Side-chain requirements for a minibinder of a Robertkochia marina protein-tyrosine-phosphatase

The site considered here, on a protein-tyrosine-phosphatase from Robertkochia marina, poses a problem of mixed chemistry. Its helices and loops present carboxylates and basic groups among aromatic and aliphatic side chains, so a binder must cover nonpolar surface while finding partners for the charges it shields from water. All structures and binding effects described below are computed, and none is an experimental measurement.

Target sequence: MQQNILFICTGNYYRSRFAEIMFNHLTNHVDHGVTSFSRGLQLWSGNKGPLSKHTMTYMEQKGIDITEHLRLPLSLSLRDLKEATRVIAMDRKEHFVLMQEKYPEWAERIEYWSFEDDYIKDPALVLPALEKEVVKLVEAIKLPYFQPADK

Starting sequence of the 80-residue minibinder: QSFRRLTKEEVRAARFEIFMEDLPQLVERFQQGGGDGDINSKRFRYALDKLVHRYFPFDDEEEEERMERRVERMIRQLAQ

A model of the two together, with the target as the first chain:
Amino acid sequence: MQQNILFICTGNYYRSRFAEIMFNHLTNHVDHGVTSFSRGLQLWSGNKGPLSKHTMTYMEQKGIDITEHLRLPLSLSLRDLKEATRVIAMDRKEHFVLMQEKYPEWAERIEYWSFEDDYIKDPALVLPALEKEVVKLVEAIKLPYFQPADK
Amino acid sequence: QSFRRLTKEEVRAARFEIFMEDLPQLVERFQQGGGDGDINSKRFRYALDKLVHRYFPFDDEEEEERMERRVERMIRQLAQ
């Protein structure tokens, strides 16, 4: 079954990029048509460079090559919402109001996680929890098609 | 039925409520992290600018400056 997961945060710089990169790393060698992409609800010029240092540092420590993922933040469009098979925003408190403003027909229909931005919660706590949530998502997508009982 | 689609005014009110919840947490985080809650520190100003622009995107610089001065007064009250 084809899966195209859309991860959303505000700036498309830190949390949604983390989720996208981690998801695609975990599914990269599996030939079942599962991928993800990410977008931002409100890009901000104060974000320097293509990708948060928090995300880059974590991925490098995990041995994940980030050079293929260096690209500038991208704004969310209606086409993105329509093309995705699942849509997940990183933090309900932060993103629900922004979704209601820009895409009111979608705000109640998408999934929301609860991973706060770096001015509220330390990335050293947020990113391991976000990784675990991405792992759970990948495992849930694979379980209908694979039986782990036989190695 | 219309309660699922907030009006523009209701969205603005919700943005303000979130801002008012986040601002004390931002101040506390910088005070606890060995900072100082000093509104002039570069790290604090960066975080504050992010928070303000997230919930109050401005059409012009005068509106932005007025809001920033109001926010600075709030921060000083919180830091007392």
């Amino acid at each position: 079954m084809q899966q195209n997961i859309l991860f959303i945060c505000t700036g498309n710089y830190y949390r949604s990029r983390f989720a996208e990169i981690m998801f695609n790393h975990l599914t990269n060698h599996v030939d079942h048509g599962v991928t993800s992409f990410s977008r931002g609800l409100q890009l901000w010029s104060g974000n320097k460079g293509p990708l948060s240092k928090h995300t880059m540092t974590y991925m490098e420590q995990k041995g994940i090559d980030i050079t293929e993922h260096l690209r500038l933040p991208l704004s969310l469009s209606l086409r993105d919402l329509k093309e995705a098979t699942r849509v997940i925003a990183m933090d309900r408190k932060e993103h629900f109001v922004l979704m209601q403003e820009k895409y009111p027909e979608w705000a109640e229909r998408i999934e929301y996680w609860s991973f706060e931005d770096d001015y509220i919660k330390d990335p050293a706590l947020v990113l391991p929890a976000l990784e675990k949530e991405v792992v759970k998502l990948v495992e849930a997508i694979k379980l209908p098609y694979f039986q782990p009982a036989d190695k | 039925q219309s309660f699922r689609r907030l009006t523009k005014e209701e969205v603005r009110a919700a943005r303000f409520e979130i801002f008012m919840e986040d601002l004390p947490q931002l101040v506390e985080r910088f005070q606890q992290g060995g900072g100082d809650g000093d509104i002039n520190s570069k790290r604090f100003r960066y975080a504050l600018d992010k928070l303000v622009h997230r919930y109050f995107p401005f059409d012009d610089e005068e509106e932005e400056e007025r809001m920033e001065r109001r926010v600075e007064r709030m921060i000083r009250q919180l830091a007392q």

The binder approaches the site with an N-terminal loop and two helices. Every replacement is made in the binder, and each mutant is compared with the parent sequence, meaning the best design obtained up to that point.

1. The R5Y+Y46L mutant is predicted to bind about as well as the parent sequence. In the binder's loop, Arg5 forms a salt bridge with target Glu105, whereas tyrosine rests against target Pro104. On helix 2, Tyr46 lies against target Trp44 and Gly46 and hydrogen-bonds to the Gly46 backbone and Asn47; leucine only grazes Trp44. These polar contacts seem dispensable, although one replacement could be offsetting the other.

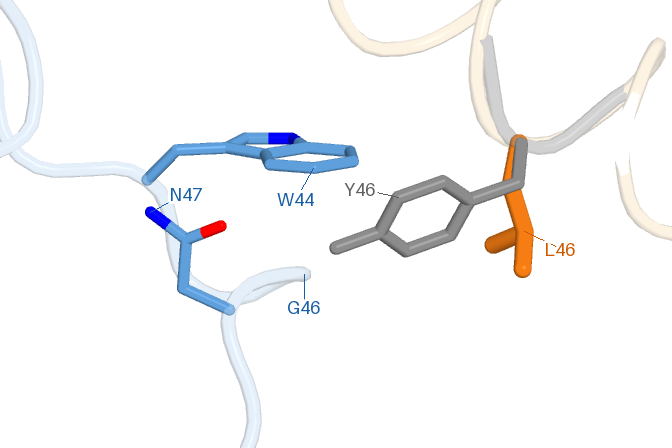
The Y46L replacement beside target Trp44, Gly46 and Asn47, with the old side chain gray, the new one orange and target residues blue, as in all close-ups. These views use one predicted model apiece and draw its polar contacts as dashes; only those that persist from model to model count as bonds in the text.

2. Following L26Q+K50R, the binder is expected to bind far less tightly. Leu26, on helix 1, originally makes only slight contact with target Tyr119. Lys50, on helix 2, lies against target Trp44 and Tyr119 and forms salt bridges with Asp117 and Asp118. The mutant cannot be placed reliably on the target, so its contacts are unknown. Arginine keeps the charge, but its broad guanidinium group may fit poorly here; the polar glutamine could also contribute.

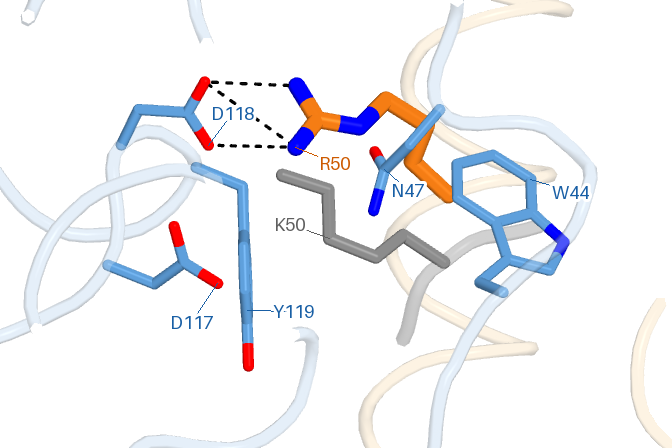
The K50R replacement with target Trp44, Asn47, Asp117, Asp118 and Tyr119.

3. If R5P+Y55H is introduced, the parent sequence is predicted to remain much the better binder. Pro5 exchanges the salt bridge to target Glu105 for contact with Pro104. On helix 2, Tyr55 brushes target Glu94 and Tyr119, and histidine brushes only the latter. Binder Asp22 also loses its packing against Tyr119, while binder Tyr46 and Arg54 lose backbone hydrogen bonds to target Gly46 and Gln42, respectively. Since mutant 1 tolerates losing the salt bridge, proline's rigidity or the change at position 55 is a likelier cause.

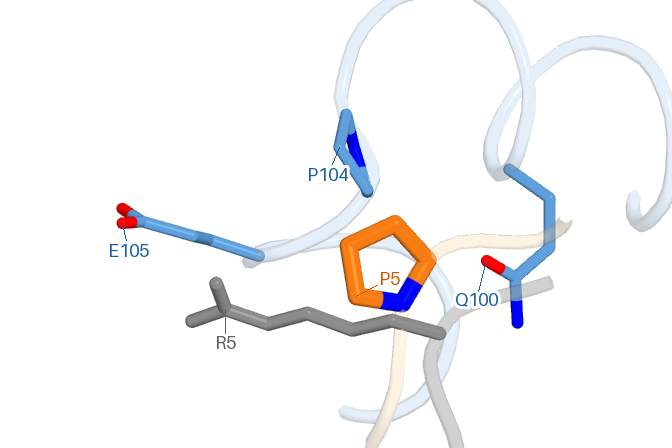
The R5P replacement with target Gln100, Pro104 and Glu105.

4. Bearing E21S+A47M, the binder has essentially unchanged predicted affinity. On helix 1, serine hydrogen-bonds to target Lys93, which Glu21 scarcely reaches. On helix 2, methionine extends onto target Asp118 and Tyr119, where Ala47 only grazes the tyrosine. Binder Tyr46 meanwhile loses its hydrogen bond to the target Gly46 backbone. The added contacts bring no net gain, and the parent is retained.

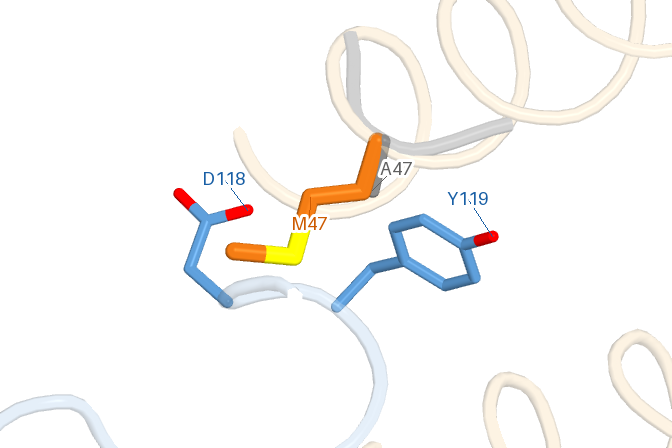
The A47M replacement with target Asp118 and Tyr119.

5. K50F makes the binder far worse in predicted affinity. Phenylalanine preserves the lysine's contact with target Trp44 and Tyr119 but cannot form its salt bridges with Asp117 and Asp118. Binder Asp22 also disengages from Tyr119, and new packing by binder Arg54 and Pro57 does not compensate. Covering the aromatic residues is apparently insufficient when the neighbouring carboxylates lose their cation.

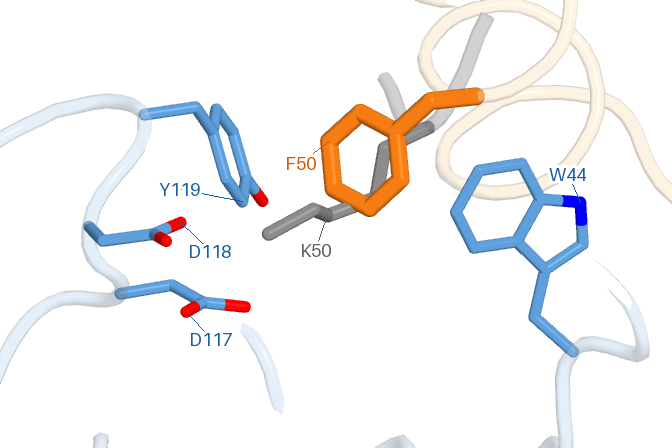
The K50F replacement with target Trp44, Asp117, Asp118 and Tyr119.

6. Set against the parent sequence, the R4I+R15H mutant has about the same computed affinity. Position 4, in the loop, remains marginal, with isoleucine brushing target Pro104 as well as Gln100. On helix 1, His15 keeps the arginine's contact with target Val97 but lacks its salt bridge to Glu101, and binder Ile18 slips off Val97. That salt bridge does not appear essential in this combination.

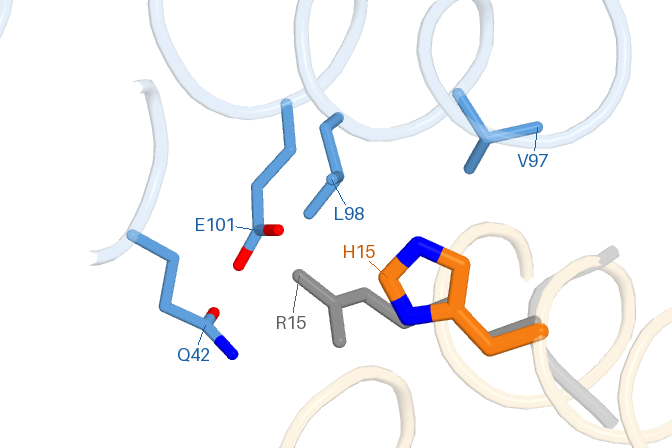
The binder's R15H replacement with target Gln42, Val97, Leu98 and Glu101.

7. With D22G+Y46F, the binder is predicted to hold the target far less tightly. Asp22, on helix 1, forms a salt bridge with target Lys93, hydrogen-bonds to Tyr119 and lies against Tyr119 and Ile120; glycine retains only a trace of contact with Ile120. Phe46 still covers target Trp44 and Gly46 but lacks the tyrosine's hydrogen bonds. As mutant 1 tolerates their loss, suspicion falls on the glycine, which removes a charge and may also destabilize the helix.

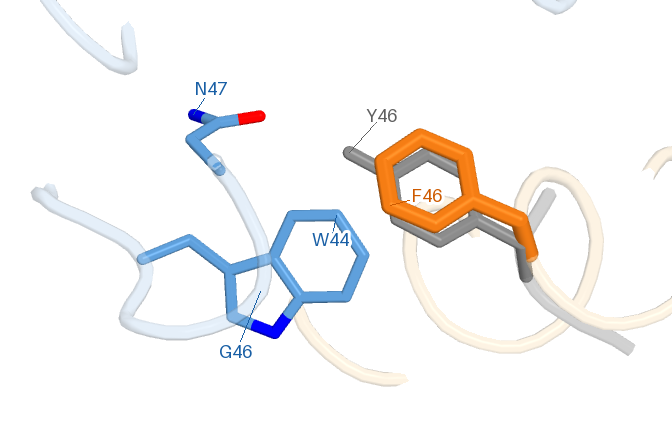
The Y46F replacement with target Trp44, Gly46 and Asn47.

8. Should R29E+K50R be made, the parent sequence is expected to outperform the mutant by a wide margin. Arg29, on helix 1, hydrogen-bonds to the backbone of target Asp118 and lies along Tyr119 and Ile120. No dependable binding arrangement emerges for the mutant. Glutamate may be repelled by this acidic loop, and Arg50 may not reproduce the lysine's fit. K50R is shared with mutant 2, which implicates it, but it is never tested alone.

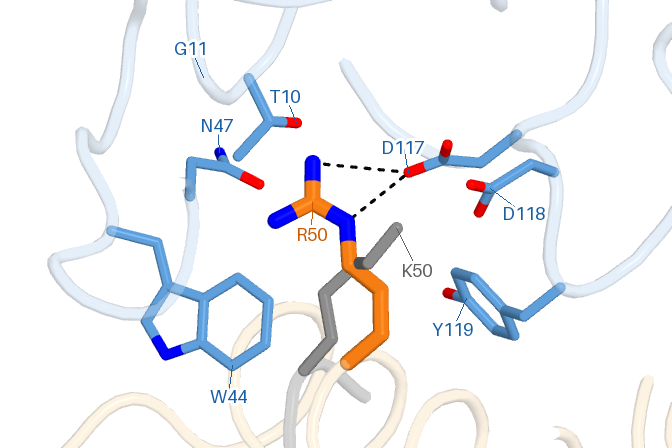
The K50R replacement with target Thr10, Gly11, Trp44, Asn47, Asp117, Asp118 and Tyr119.

9. Carrying I18V, the binder is modelled to bind with roughly unchanged strength. Ile18, on helix 1, spans target Lys93 and Val97, while the shorter valine reaches only Lys93. Binder Tyr46 also loses its hydrogen bond to target Asn47. A slightly smaller, still β-branched side chain seems adequate here, though it offers no advantage.

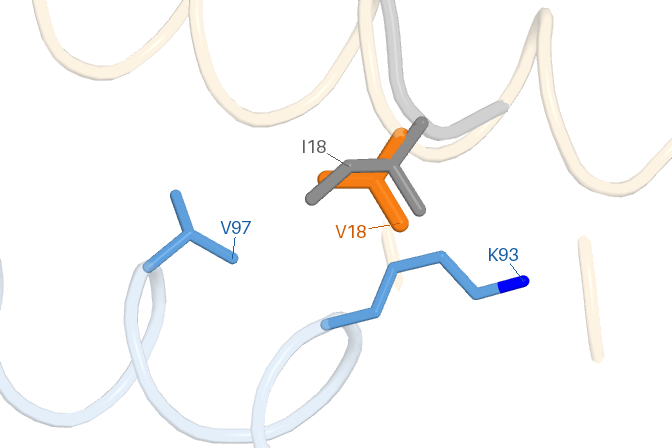
The I18V replacement with target Lys93 and Val97.

10. R54L makes the binder's predicted binding much weaker. Arg54, on helix 2, forms salt bridges with target Glu94 and Asp117 and hydrogen-bonds to Tyr119, despite lying near the like charge of the target's own Arg15. Leucine keeps the packing against target Thr10 and Glu94 and the backbone hydrogen bond to Gln42, and rests on Tyr119, but supplies no charge. Binder Arg5 and Tyr46 also lose polar contacts. Pairing the carboxylates seems to matter more than relieving the repulsion.

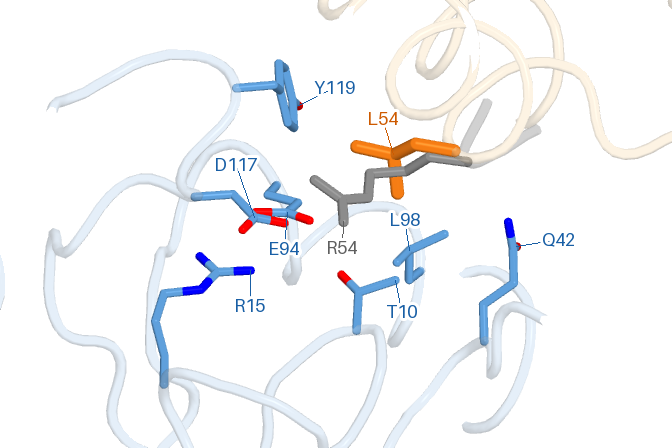
The R54L replacement with target Thr10, Arg15, Gln42, Glu94, Leu98, Asp117 and Tyr119.

11. Compared with the parent sequence, the I18M mutant is predicted to bind far more weakly. Methionine touches target Lys93 and Val97 just as isoleucine does, so the local contacts do not explain the result. Elsewhere, binder Gln25 leaves target Ile120, and binder Tyr46 loses its bond to the target Gly46 backbone. Given that valine is tolerated, a longer, unbranched side chain may disturb the seating of the helices.

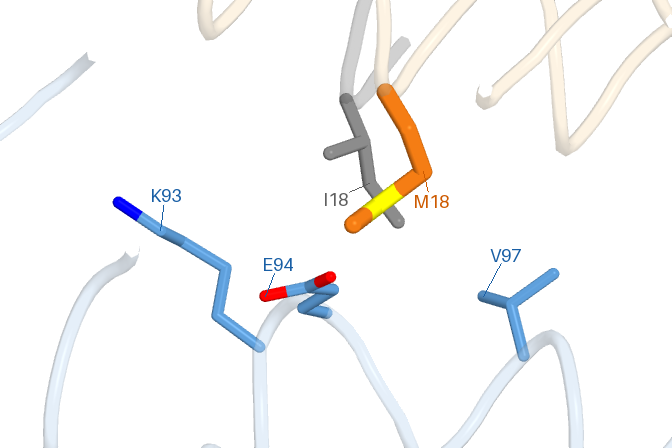
The I18M replacement with target Lys93, Glu94 and Val97.

12. Following R15D+R54D, predicted binding falls steeply, and the mutant has no trustworthy position on the target. In the parent, binder Arg15 pairs with target Glu101, and binder Arg54 with target Glu94 and Asp117. Reversing both charges would set carboxylates against carboxylates. Mutants 6 and 10 suggest that position 54 is the more sensitive, although the effects are not separated here.

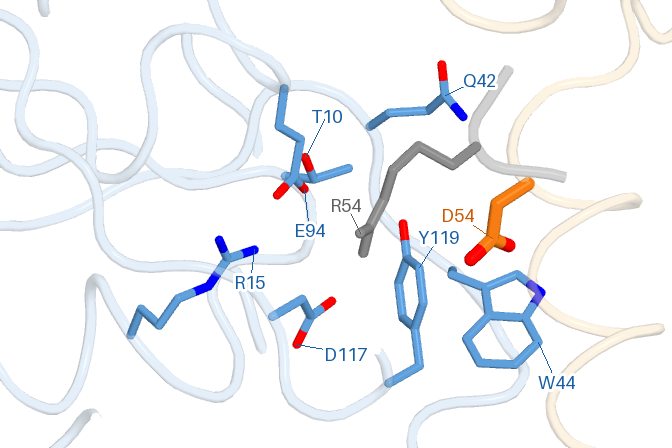
The R54D replacement, laid onto the parent's pose, with target Thr10, Arg15, Gln42, Trp44, Glu94, Asp117 and Tyr119.

13. If D22L is introduced, the parent sequence is predicted to be the better binder. Leucine keeps contact with target Ile120 but gives up the aspartate's salt bridge to Lys93 and its interactions with Tyr119. Binder Ile18 and Gln25 also withdraw from target Lys93 and Ile120, respectively. Because leucine suits a helix well, this single replacement points to the carboxylate itself as valuable.

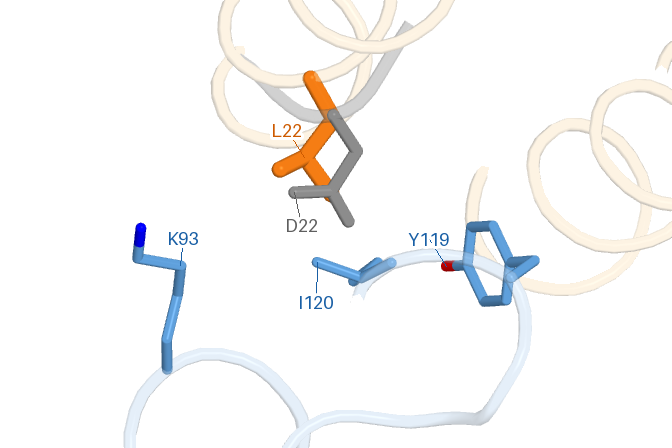
The D22L replacement with target Lys93, Tyr119 and Ile120.

14. Bearing K50G, the binder is computed to bind far less strongly. Glycine only skims target Trp44, abandoning the lysine's packing against Tyr119 and its salt bridges with Asp117 and Asp118. Binder His53 gains a hydrogen bond to the target Leu43 backbone, while binder Arg54 leaves target Thr10. Together with the phenylalanine and arginine mutants, this suggests a need for both lysine's charge and its slender shape.

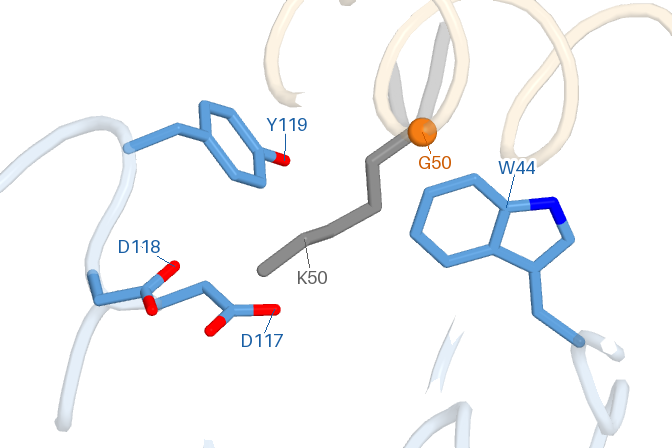
The K50G replacement with target Trp44, Asp117, Asp118 and Tyr119.

15. D22V+Y46T makes the binder much worse in predicted affinity. Of the aspartate's partners on the target, valine retains only Ile120. Threonine lacks the tyrosine's hydrogen bonds and hardly reaches target Trp44, which binder Asp49 also leaves. The predicted loss exceeds that for D22L, perhaps because these β-branched residues are less suited to helices or because both contact patches are weakened together.

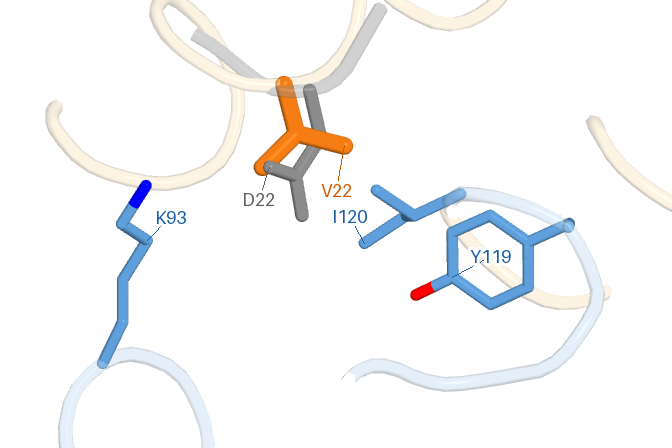
The D22V replacement with target Lys93, Tyr119 and Ile120.

16. Relative to the parent sequence, the R15K mutant is predicted to bind more tightly. Lysine preserves both the packing against target Val97 and the salt bridge to Glu101. The differences lie elsewhere: binder Arg4 and Leu6 gain backbone hydrogen bonds to target Gln100, and binder Pro57 meets target Gln42. The smaller cationic group may let the N-terminal loop settle closer, an indirect benefit not seen in the histidine mutant. This mutant becomes the parent sequence.

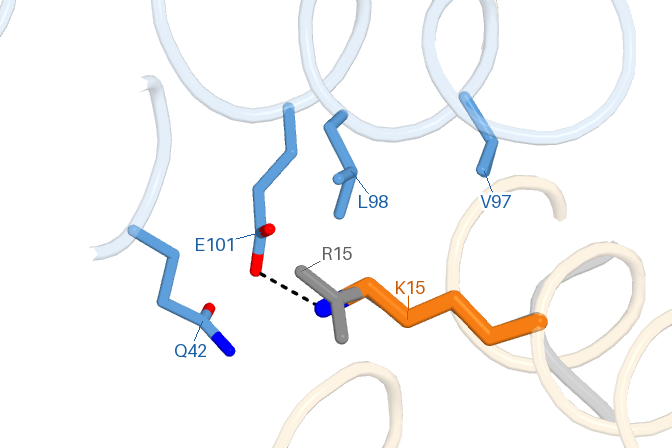
The binder's R15K replacement with target Gln42, Val97, Leu98 and Glu101.

17. With A14S+R29P, the binder is expected to bind less tightly than the new parent. Ser14, on helix 1, touches target Val97 as alanine does. Pro29 loses the arginine's hydrogen bond to the target Asp118 backbone and makes no persistent contact. The binder loop's new hydrogen bonds to target Gln100 also disappear, as does the contact of binder Gln25 with target Ile120. Proline may distort the helix, though a cost from serine cannot be excluded.

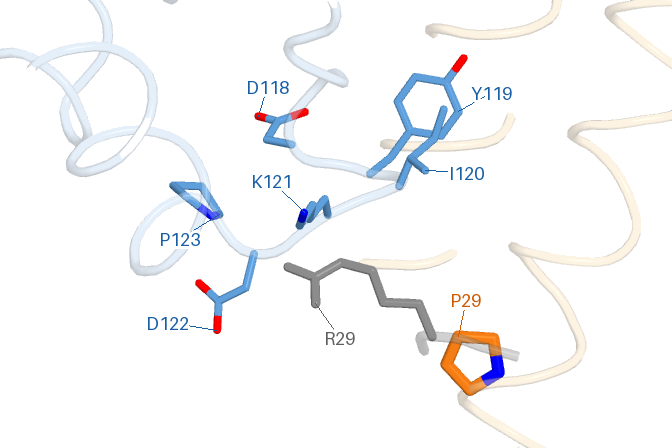
The R29P replacement with target Asp118, Tyr119, Ile120, Lys121, Asp122 and Pro123.

18. If L6F+R29F is introduced, the mutant is predicted to outperform the parent sequence. In the loop, Phe6 keeps the leucine's packing and backbone hydrogen bond with target Gln100 and also reaches Phe96. Phe29 trades the bond to the target Asp118 backbone for broad contact with Tyr119, Ile120, Lys121 and Asp122. Binder Asp22 loses its hydrogen bond to Tyr119, and both it and binder Gln25 leave Ile120. The added aromatic packing plausibly outweighs these losses, although neither ring can be credited separately. Both replacements are carried forward.

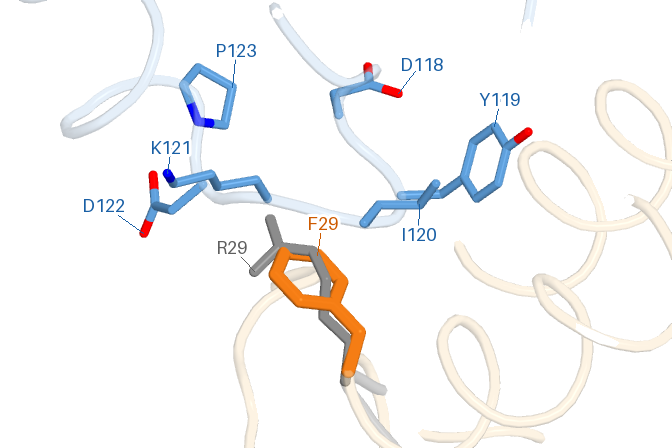
The R29F replacement with target Asp118, Tyr119, Ile120, Lys121, Asp122 and Pro123.

19. Bearing R54E+Y55F, the binder is predicted to bind far less strongly, and its placement on the target is too uncertain to assign contacts. Glutamate would confront target Glu94 and Asp117, the salt-bridge partners of Arg54. Phenylalanine removes the hydroxyl from Tyr55, which here only brushes target Glu94 and Val97. Charge reversal is the likelier cause, consistent with the other replacements at position 54.

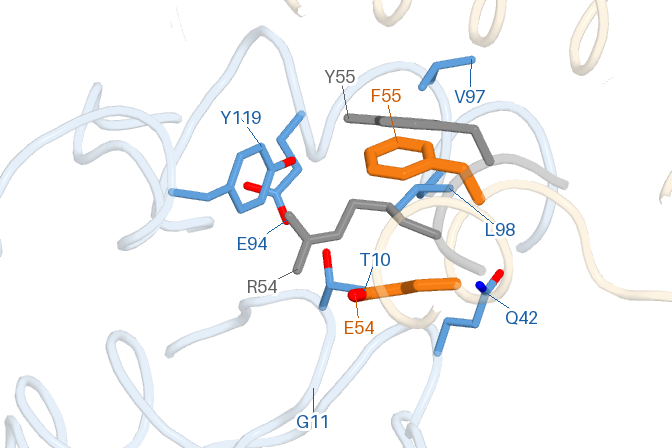
The R54E+Y55F replacements, laid onto the parent's pose, with target Thr10, Gly11, Gln42, Glu94, Val97, Leu98 and Tyr119.

The best design overall is mutant 18, which differs from the start by L6F+R15K+R29F. Its interface is modelled with confidence, and its predicted binding is far better than that of the starting sequence.

Final sequence: QSFRRFTKEEVRAAKFEIFMEDLPQLVEFFQQGGGDGDINSKRFRYALDKLVHRYFPFDDEEEEERMERRVERMIRQLAQ

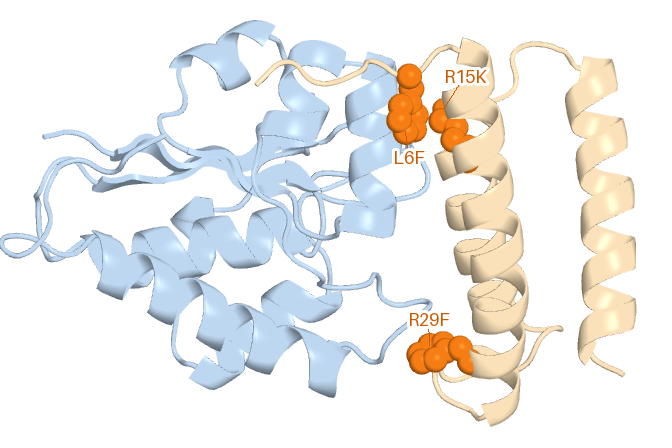
The whole final complex, with the target pale blue, the binder pale orange and the side chains that differ from the start shown as orange spheres.

The predictions favor a binder whose interface is carried by matched charges. Position 50 is best served by lysine, lying against target Trp44 and Tyr119 while pairing with Asp117 and Asp118. Position 54 favors arginine, bridging target Glu94 and Asp117, and position 22 favors aspartate opposite target Lys93. Around this core, the preferred design has a compact, branched hydrophobic residue at position 18, lysine at 15 beside target Val97 and Glu101, and phenylalanines at 6 and 29, tested only together, against target Phe96 and the loop from Tyr119 to Asp122. Binder positions 4, 5, 21, 46 and 47 each accept a replacement in at least one combination.

The predictions argue against nonpolar residues or glycine in place of the core charges, acidic residues facing the target's carboxylates, and methionine at position 18. Arginine at 50, proline at 5 or 29 and histidine at 55 are also suspect, though each occurs only alongside another replacement. Additional nonpolar contact appears most useful where it leaves the central salt bridges intact.